User: What surface does this nanobody cover on its target, a DUF6129 domain-containing protein from Pseudomonadota?

Target: MISQTLLDDVVRQAEQGVLGESLLASLRSAHPGVHFTCCMDDDVVVNAKPVVERPGFNVYLVNSCDHCSVLTNDLDSASGIVLAEIIED

Starting binder: EVQLVESGGGVVQPGGSLRLSCAASGFTISNYEMAWYRQAAGIERELIASIGRLGILYYVDSVKGRFTISRDNSENTMYLQMNSLRAEDTGLYYCARIEKRGTYEIYWGQGTLVTVSS

Modelled complex:
Amino acid sequence: MISQTLLDDVVRQAEQGVLGESLLASLRSAHPGVHFTCCMDDDVVVNAKPVVERPGFNVYLVNSCDHCSVLTNDLDSASGIVLAEIIED
Amino acid sequence: EVQLVESGGGVVQPGGSLRLSCAASGFTISNYEMAWYRQAAGIERELIASIGRLGILYYVDSVKGRFTISRDNSENTMYLQMNSLRAEDTGLYYCARIEKRGTYEIYWGQGTLVTVSS
Repeated sequence: MISQTLLDDVVRQAEQGVLGESLLASLRSAHPGVHFTCCMDDDVVVNAKPVVERPGFNVYLVNSCDHCSVLTNDLDSASGIVLAEIIED
Repeated sequence: EVQLVESGGGVVQPGGSLRLSCAASGFTISNYEMAWYRQAAGIERELIASIGRLGILYYVDSVKGRFTISRDNSENTMYLQMNSLRAEDTGLYYCARIEKRGTYEIYWGQGTLVTVSS
């Protein structure tokens, strides 16, 4: 389960910084027990719908179960967050 | 040359299980989004599951919890484990490679038939 407050904090930090290991370390420290991943938006599947859209990145929710990450749009079932960077050509 | 070869289809009773395989050649599956589609009689092909380059999974609601998509990059093969099969799962199942860059294109396999009947 991921709260709206947790999601809002993640977005705020992502907007202020650069997506990468430093940001992930900060998020993991602030929100233990939540799985965090950074990737390129092209690495997410085409039918995915982000829960938050921002000019430089999208945010997706996943349920990490049995060594896999499955996309969800339900905060109650989510256990992880994917921060997906958007790079314009 | 890009080839996708499905196997594992067959006839099964409701509640049964099947495992489909998609052997890929001409490209490396870990570099692409891969997916399974199905087509029932009189209906357009529908996406049922996909796996992104980093292994992030997507399922449509009708198969979530019953089907599991996976891949074995060392075998260049994608799988679909189908459990708790229902009559409405009957159809042709296609392996697909999804190209997002430039013109959006889908490369298809030949399809493998799954029949769920009593």

Model: It covers two helical aspartates, a valine-rich loop and neighbouring strands. The binder's CDR2 pairs with the backbone of target S69 and L71, while CDR1 and CDR3 meet the stretch from target D42 to V46. Numbering is sequential along each chain, not an antibody scheme. All structures and effects here are computed, with no binding measured.

User: Binder Y59 rests against target V70. How does predicted binding shift, if at all, with Y59V?

Model: It shifts downward in the prediction. Valine keeps no steady target contact, probably because it is too short to reach V70.

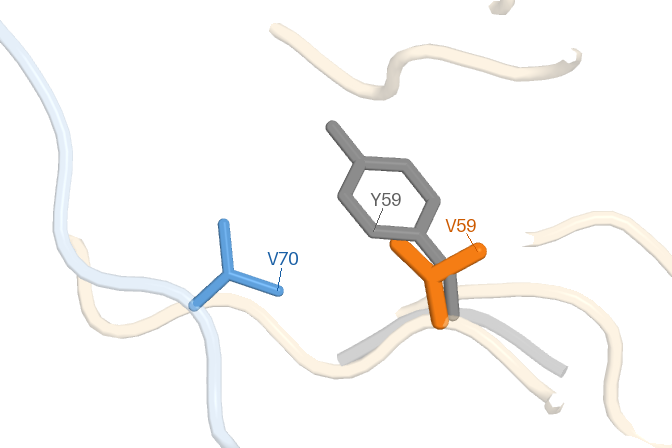
Y59V beside target V70, with the old side chain gray, the new one orange and target residues blue. Each close-up shows one of several predicted models, with close polar atoms joined by dashes; the text counts only contacts that most of the models share.

User: Binder L54 lies against target C39 and D43. Does L54Y reduce predicted binding?

Model: Yes, a reduction is predicted. Tyrosine touches the same pair, so the contacts don't explain it; the ring may be too bulky.

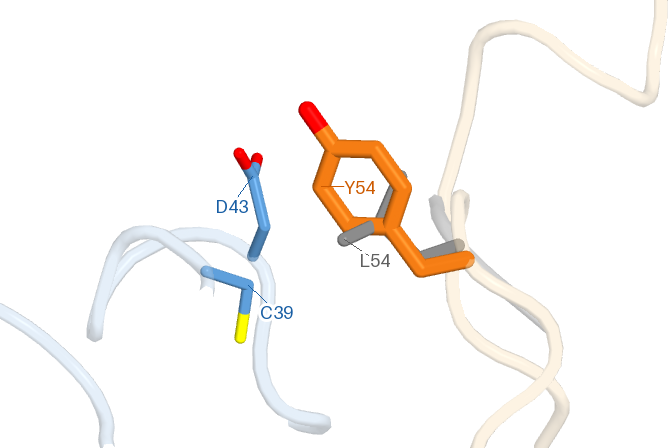
L54Y with target C39 and D43.

User: Binder G55 only grazes target S69. Determine whether predicted binding rises after G55P.

Model: No, it is predicted to stay about flat. Proline also grazes S69. Binder Y58 gains a hydrogen bond to target N47 while binder S50 and Y58 lose target V45, perhaps an even trade.

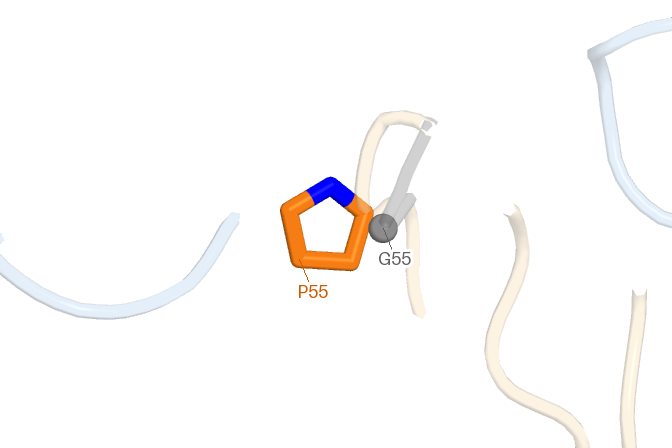
G55P, with no target residue near enough to draw.

User: Binder L57 touches target V70 and pairs backbones with S69 and L71. Would the L57F mutant be expected to bind better or worse than the running best?

Model: Worse, by prediction. Phenylalanine keeps those contacts and adds target C68, and binder Y58 hydrogen-bonds to target N47. However, binder S50 and Y58 lose target V45, and binder K100 loses target D42, suggesting that the ring disturbs the wider fit.

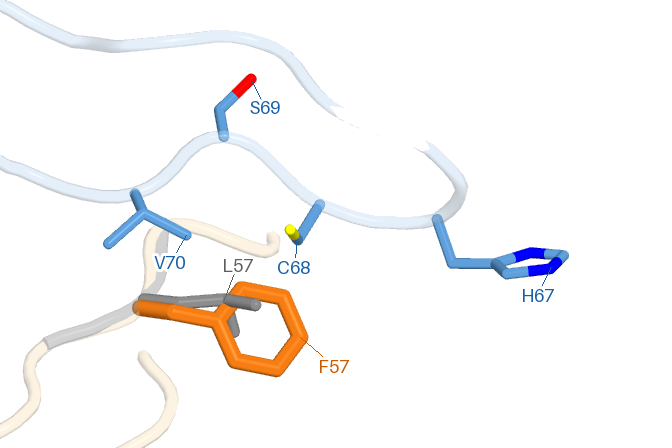
L57F with target H67, C68, S69 and V70.

User: I'm worried L54Q might wreck binding, given that leucine's contacts with target C39 and D43. Should I be?

Model: No, predicted binding is about unchanged. Glutamine touches both, so this site seems to accept a polar side chain of similar size.

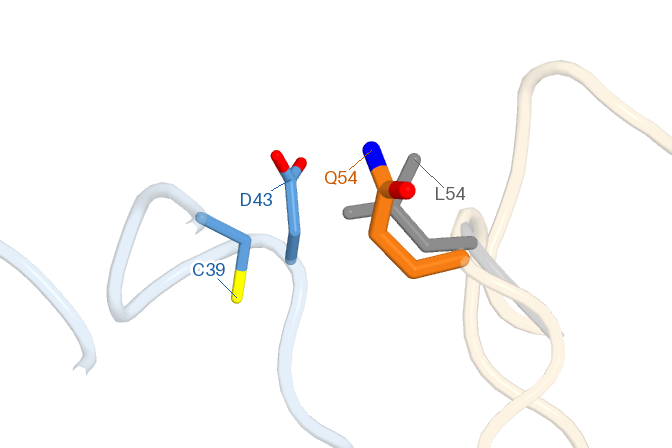
L54Q with target C39 and D43.

User: Binder S50 touches target V45, L54 meets C39 and D43, and I98 skims V46. How does predicted binding shift with S50D/L54I/I98L?

Model: It shows no real shift in the prediction. Each new residue keeps its predecessor's contacts, which probably explains the tolerance.

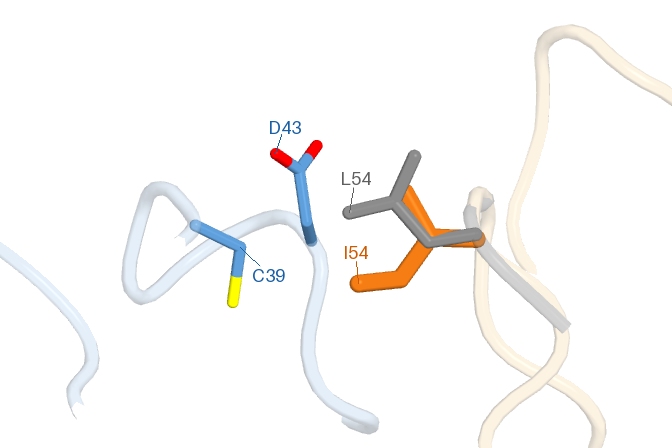
L54I with target C39 and D43.

User: Binder E33 touches target V45 and V46 and hydrogen-bonds to the V46 backbone; S50 meets V45, and L57 lines S69 to L71. Does E33F/S50Y/L57V reduce predicted binding?

Model: Yes, the predicted reduction is large. No reliable binding arrangement emerges, so new contacts can't be read, and this mutant alone cannot single out a cause.

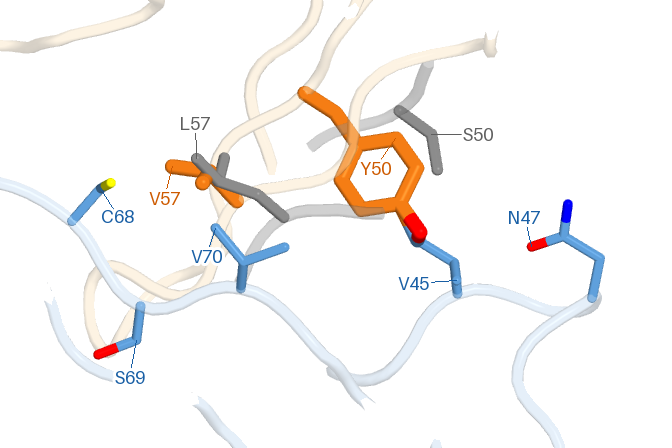
L57V and S50Y with target V45, N47, C68, S69 and V70.

User: Binder S50 touches target V45, G52 skims D43 and V45, and Y58 meets V45 and N47. Determine whether predicted binding rises after S50G/G52E/Y58W.

Model: No, it is predicted to fall. G50 hardly reaches V45, E52 presses against D43 and V45, and W58 adds target A48 and L71. Binder E33 loses its packing against V46, and L54 against D43. Placing glutamate beside aspartate may cause repulsion, though that substitution isn't isolated.

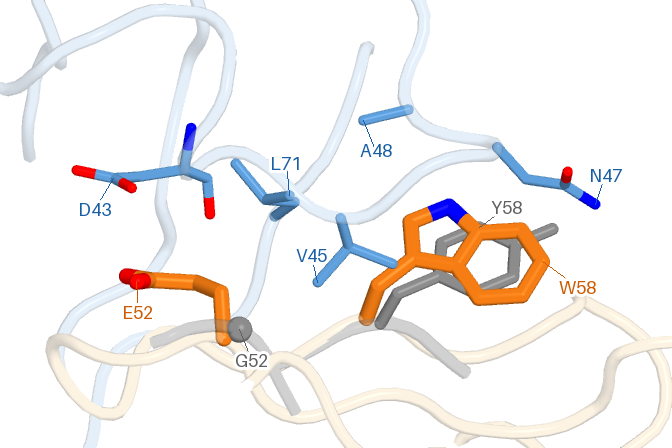
Y58W and G52E with target D43, V45, N47, A48 and L71.

User: Binder E33 holds target V45 and V46, I56 touches L71 and V82, and K100 meets V46 and hydrogen-bonds to the D42 and V44 backbones. Would E33M/I56D/K100W be expected to bind better or worse?

Model: Far worse, by prediction, with no dependable placement on the target. Lost hydrogen bonds and a charge facing hydrophobic residues are both plausible causes.

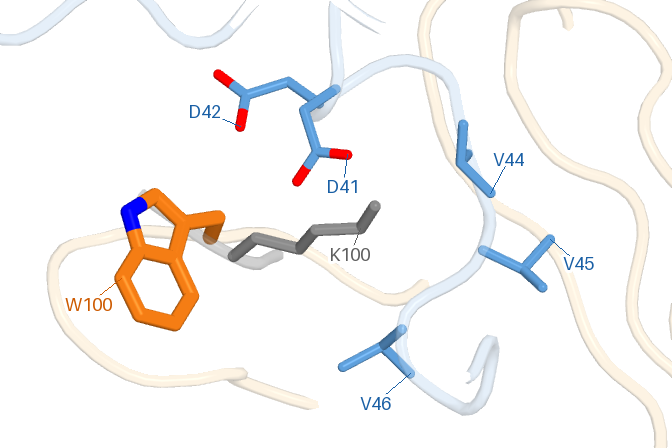
K100W, laid onto the earlier design's pose, with target D41, D42, V44, V45 and V46.

User: Binder S50 touches target V45, G52 grazes D43 and V45, and Y104 grazes V46. Should I worry that S50W/G52H/Y104W might wreck binding?

Model: Yes, binding is predicted to worsen. W50 meets target V44 and V45, H52 meets D43, and W104 has no stable contact. The binder shifts: its Y58 reaches target A48, while E33 loses V45 and V46 and approaches the like-charged D43. Added bulk may be displacing it.

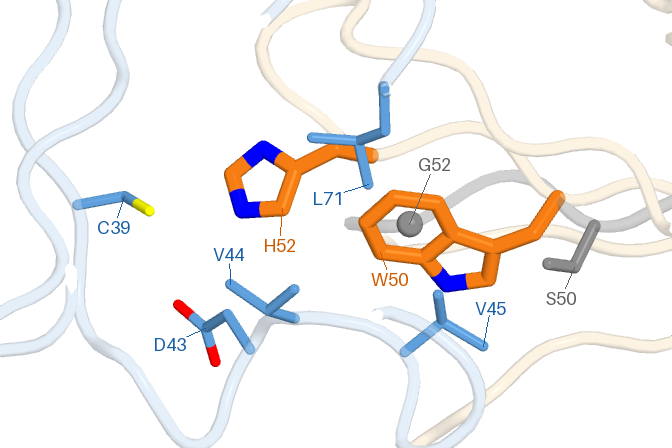
S50W and G52H with target C39, D43, V44, V45 and L71.

User: Binder E33 holds target V45 and V46, S50 touches V45, and Y104 skims V46. How does predicted binding shift with E33M/S50K/Y104D?

Model: It shifts sharply downward in the prediction, leaving no credible complex. Methionine cannot replace glutamate's hydrogen bond, but the other substitutions may contribute.

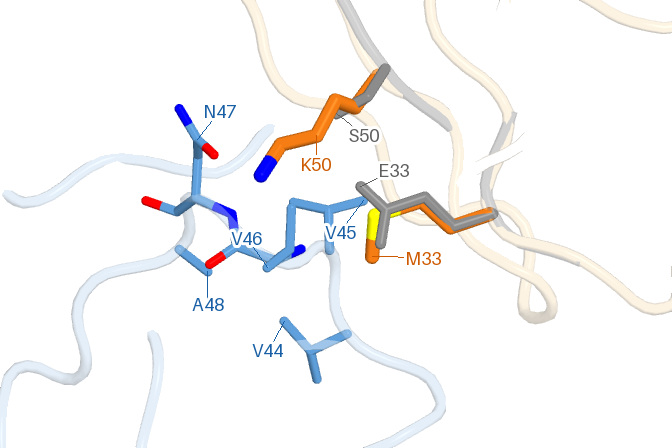
E33M and S50K, laid onto the earlier design's pose, with target V44 through A48.

User: Does E33F alone, replacing the glutamate that holds target V45 and V46, reduce predicted binding?

Model: Yes, predicted binding drops greatly, again without a reliable arrangement. This isolates position 33: its hydrogen bond to the V46 backbone is probably an anchor, consistent with every mutant replacing E33 faring far worse.

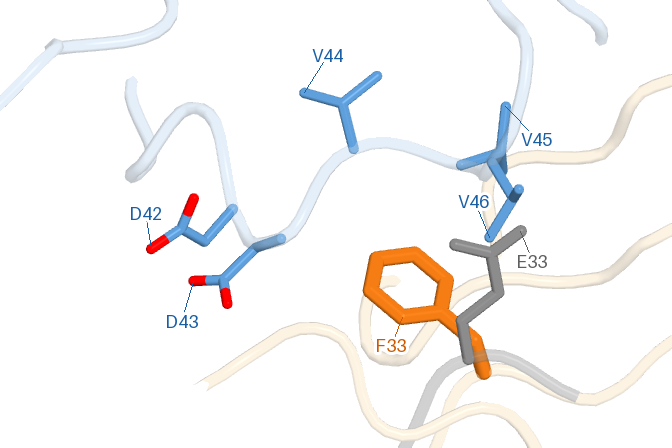
E33F with target D42 through V46.

User: Binder S50 touches target V45, while I51 and Y104 only brush V45 and V46 respectively. Determine whether predicted binding rises after S50G/I51T/Y104A.

Model: No, it is predicted to stay about level. G50 and T51 brush V45, and A104 has no lasting contact, suggesting the original side chains contribute little.

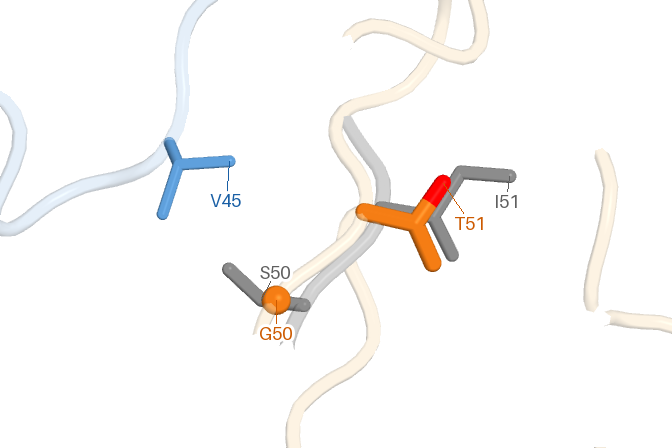
S50G and I51T with target V45.

User: Binder L57 touches target V70 and pairs with S69 and L71. Would L57I be expected to bind better or worse than the running best, still the starting design?

Model: Better, by prediction, so L57I is carried forward. Isoleucine keeps those contacts and adds target C68. Binder R101 gains a salt bridge to target D43, though Y58 loses V45. Phenylalanine also reaches C68, so isoleucine's compact, strand-favoring shape may be the difference.

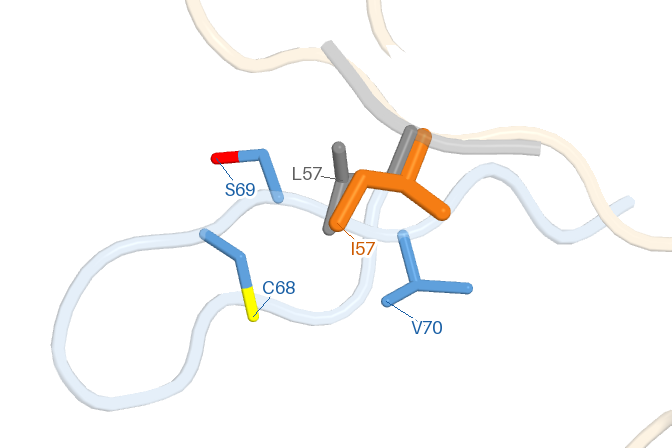
L57I with target C68, S69 and V70.

User: Binder G55 now shares a backbone hydrogen bond with target S69. I'm worried G55N might wreck binding. Should I be?

Model: No, it is predicted to enhance binding, and G55N joins the running best. Asparagine keeps that bond, touches target C68 and hydrogen-bonds to the H67 backbone. This probably extends the grip along the strand, using a side-chain amide that glycine and proline lack.

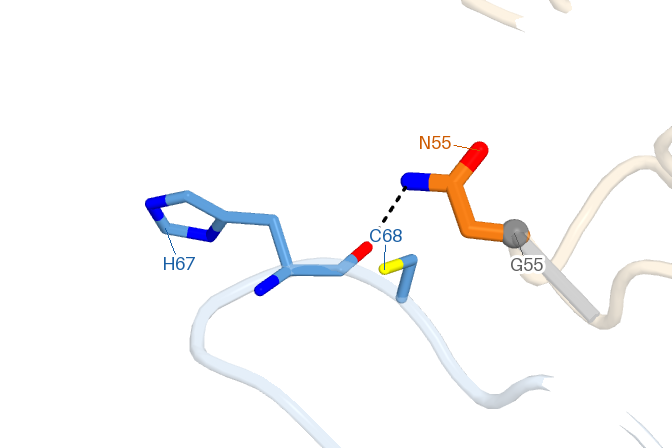
G55N with target H67 and C68.

User: Binder L54 touches target C39 and D43, Y58 meets N47, and K100 touches V46 and bonds to the D42 and V44 backbones. Does L54I/Y58L/K100Q reduce predicted binding?

Model: No, predicted binding increases, and all three are kept. I54 retains both contacts, and L58 adds target V45 and L71. Q100 loses the V44 bond but keeps the rest and also rests against D42. Binder R53 gains a salt bridge and a backbone hydrogen bond to D42. Better hydrophobic fit and charge pairing may both help, but no substitution can be credited alone.

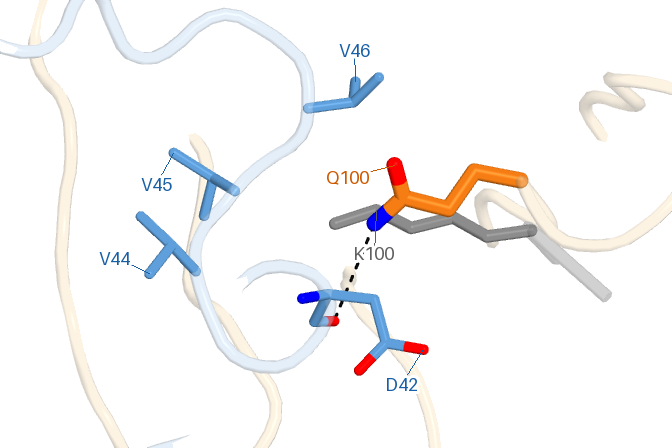
K100Q with target D42, V44, V45 and V46.

User: Binder Q100 touches target D42 and V46 and bonds to the D42 backbone. Determine whether predicted binding rises after Q100R.

Model: No, it is predicted to stay about flat, so glutamine remains. Arginine adds hydrogen bonds to the target's D41 and V44 backbones, perhaps offset by the cost of immobilizing a long side chain.

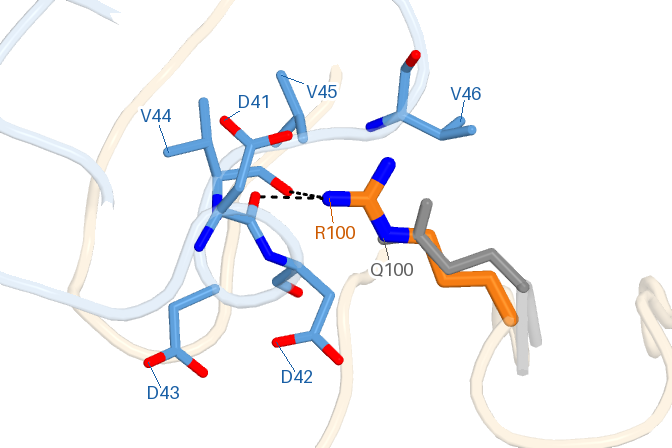
Q100R with target D41 through V46.

User: Which design is best overall, and what does this target want?

Model: The best carries L54I/G55N/L57I/Y58L/K100Q. It is predicted to bind far better than the start, with a confidently modelled interface.

Final binder: EVQLVESGGGVVQPGGSLRLSCAASGFTISNYEMAWYRQAAGIERELIASIGRINIILYVDSVKGRFTISRDNSENTMYLQMNSLRAEDTGLYYCARIEQRGTYEIYWGQGTLVTVSS

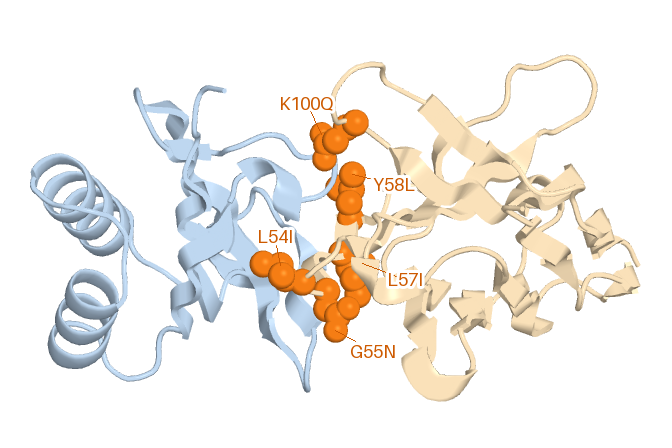
The final complex, target pale blue and binder pale orange, with side chains that differ from the start as orange spheres.

The predictions favor glutamate at binder position 33, bonding to the target's V46 backbone. Along the target strand, they favor asparagine at 55 and isoleucine at 57, with backbone pairing intact. Binder I56, L58 and Y59 supply hydrophobic cover for the target's valines and L71. Binder R53 and R101 offer positive charge to the acidic D42 and D43 patch, and position 100 suits a hydrogen-bond donor such as glutamine or arginine. Position 54 accepts medium-sized side chains.

They disfavor replacing E33, shortening Y59 to valine, and aromatic rings at 54 or 57. Large residues at 50 and 52, aspartate at 56 and tryptophan at 100 also look risky, although that evidence comes only from combined substitutions.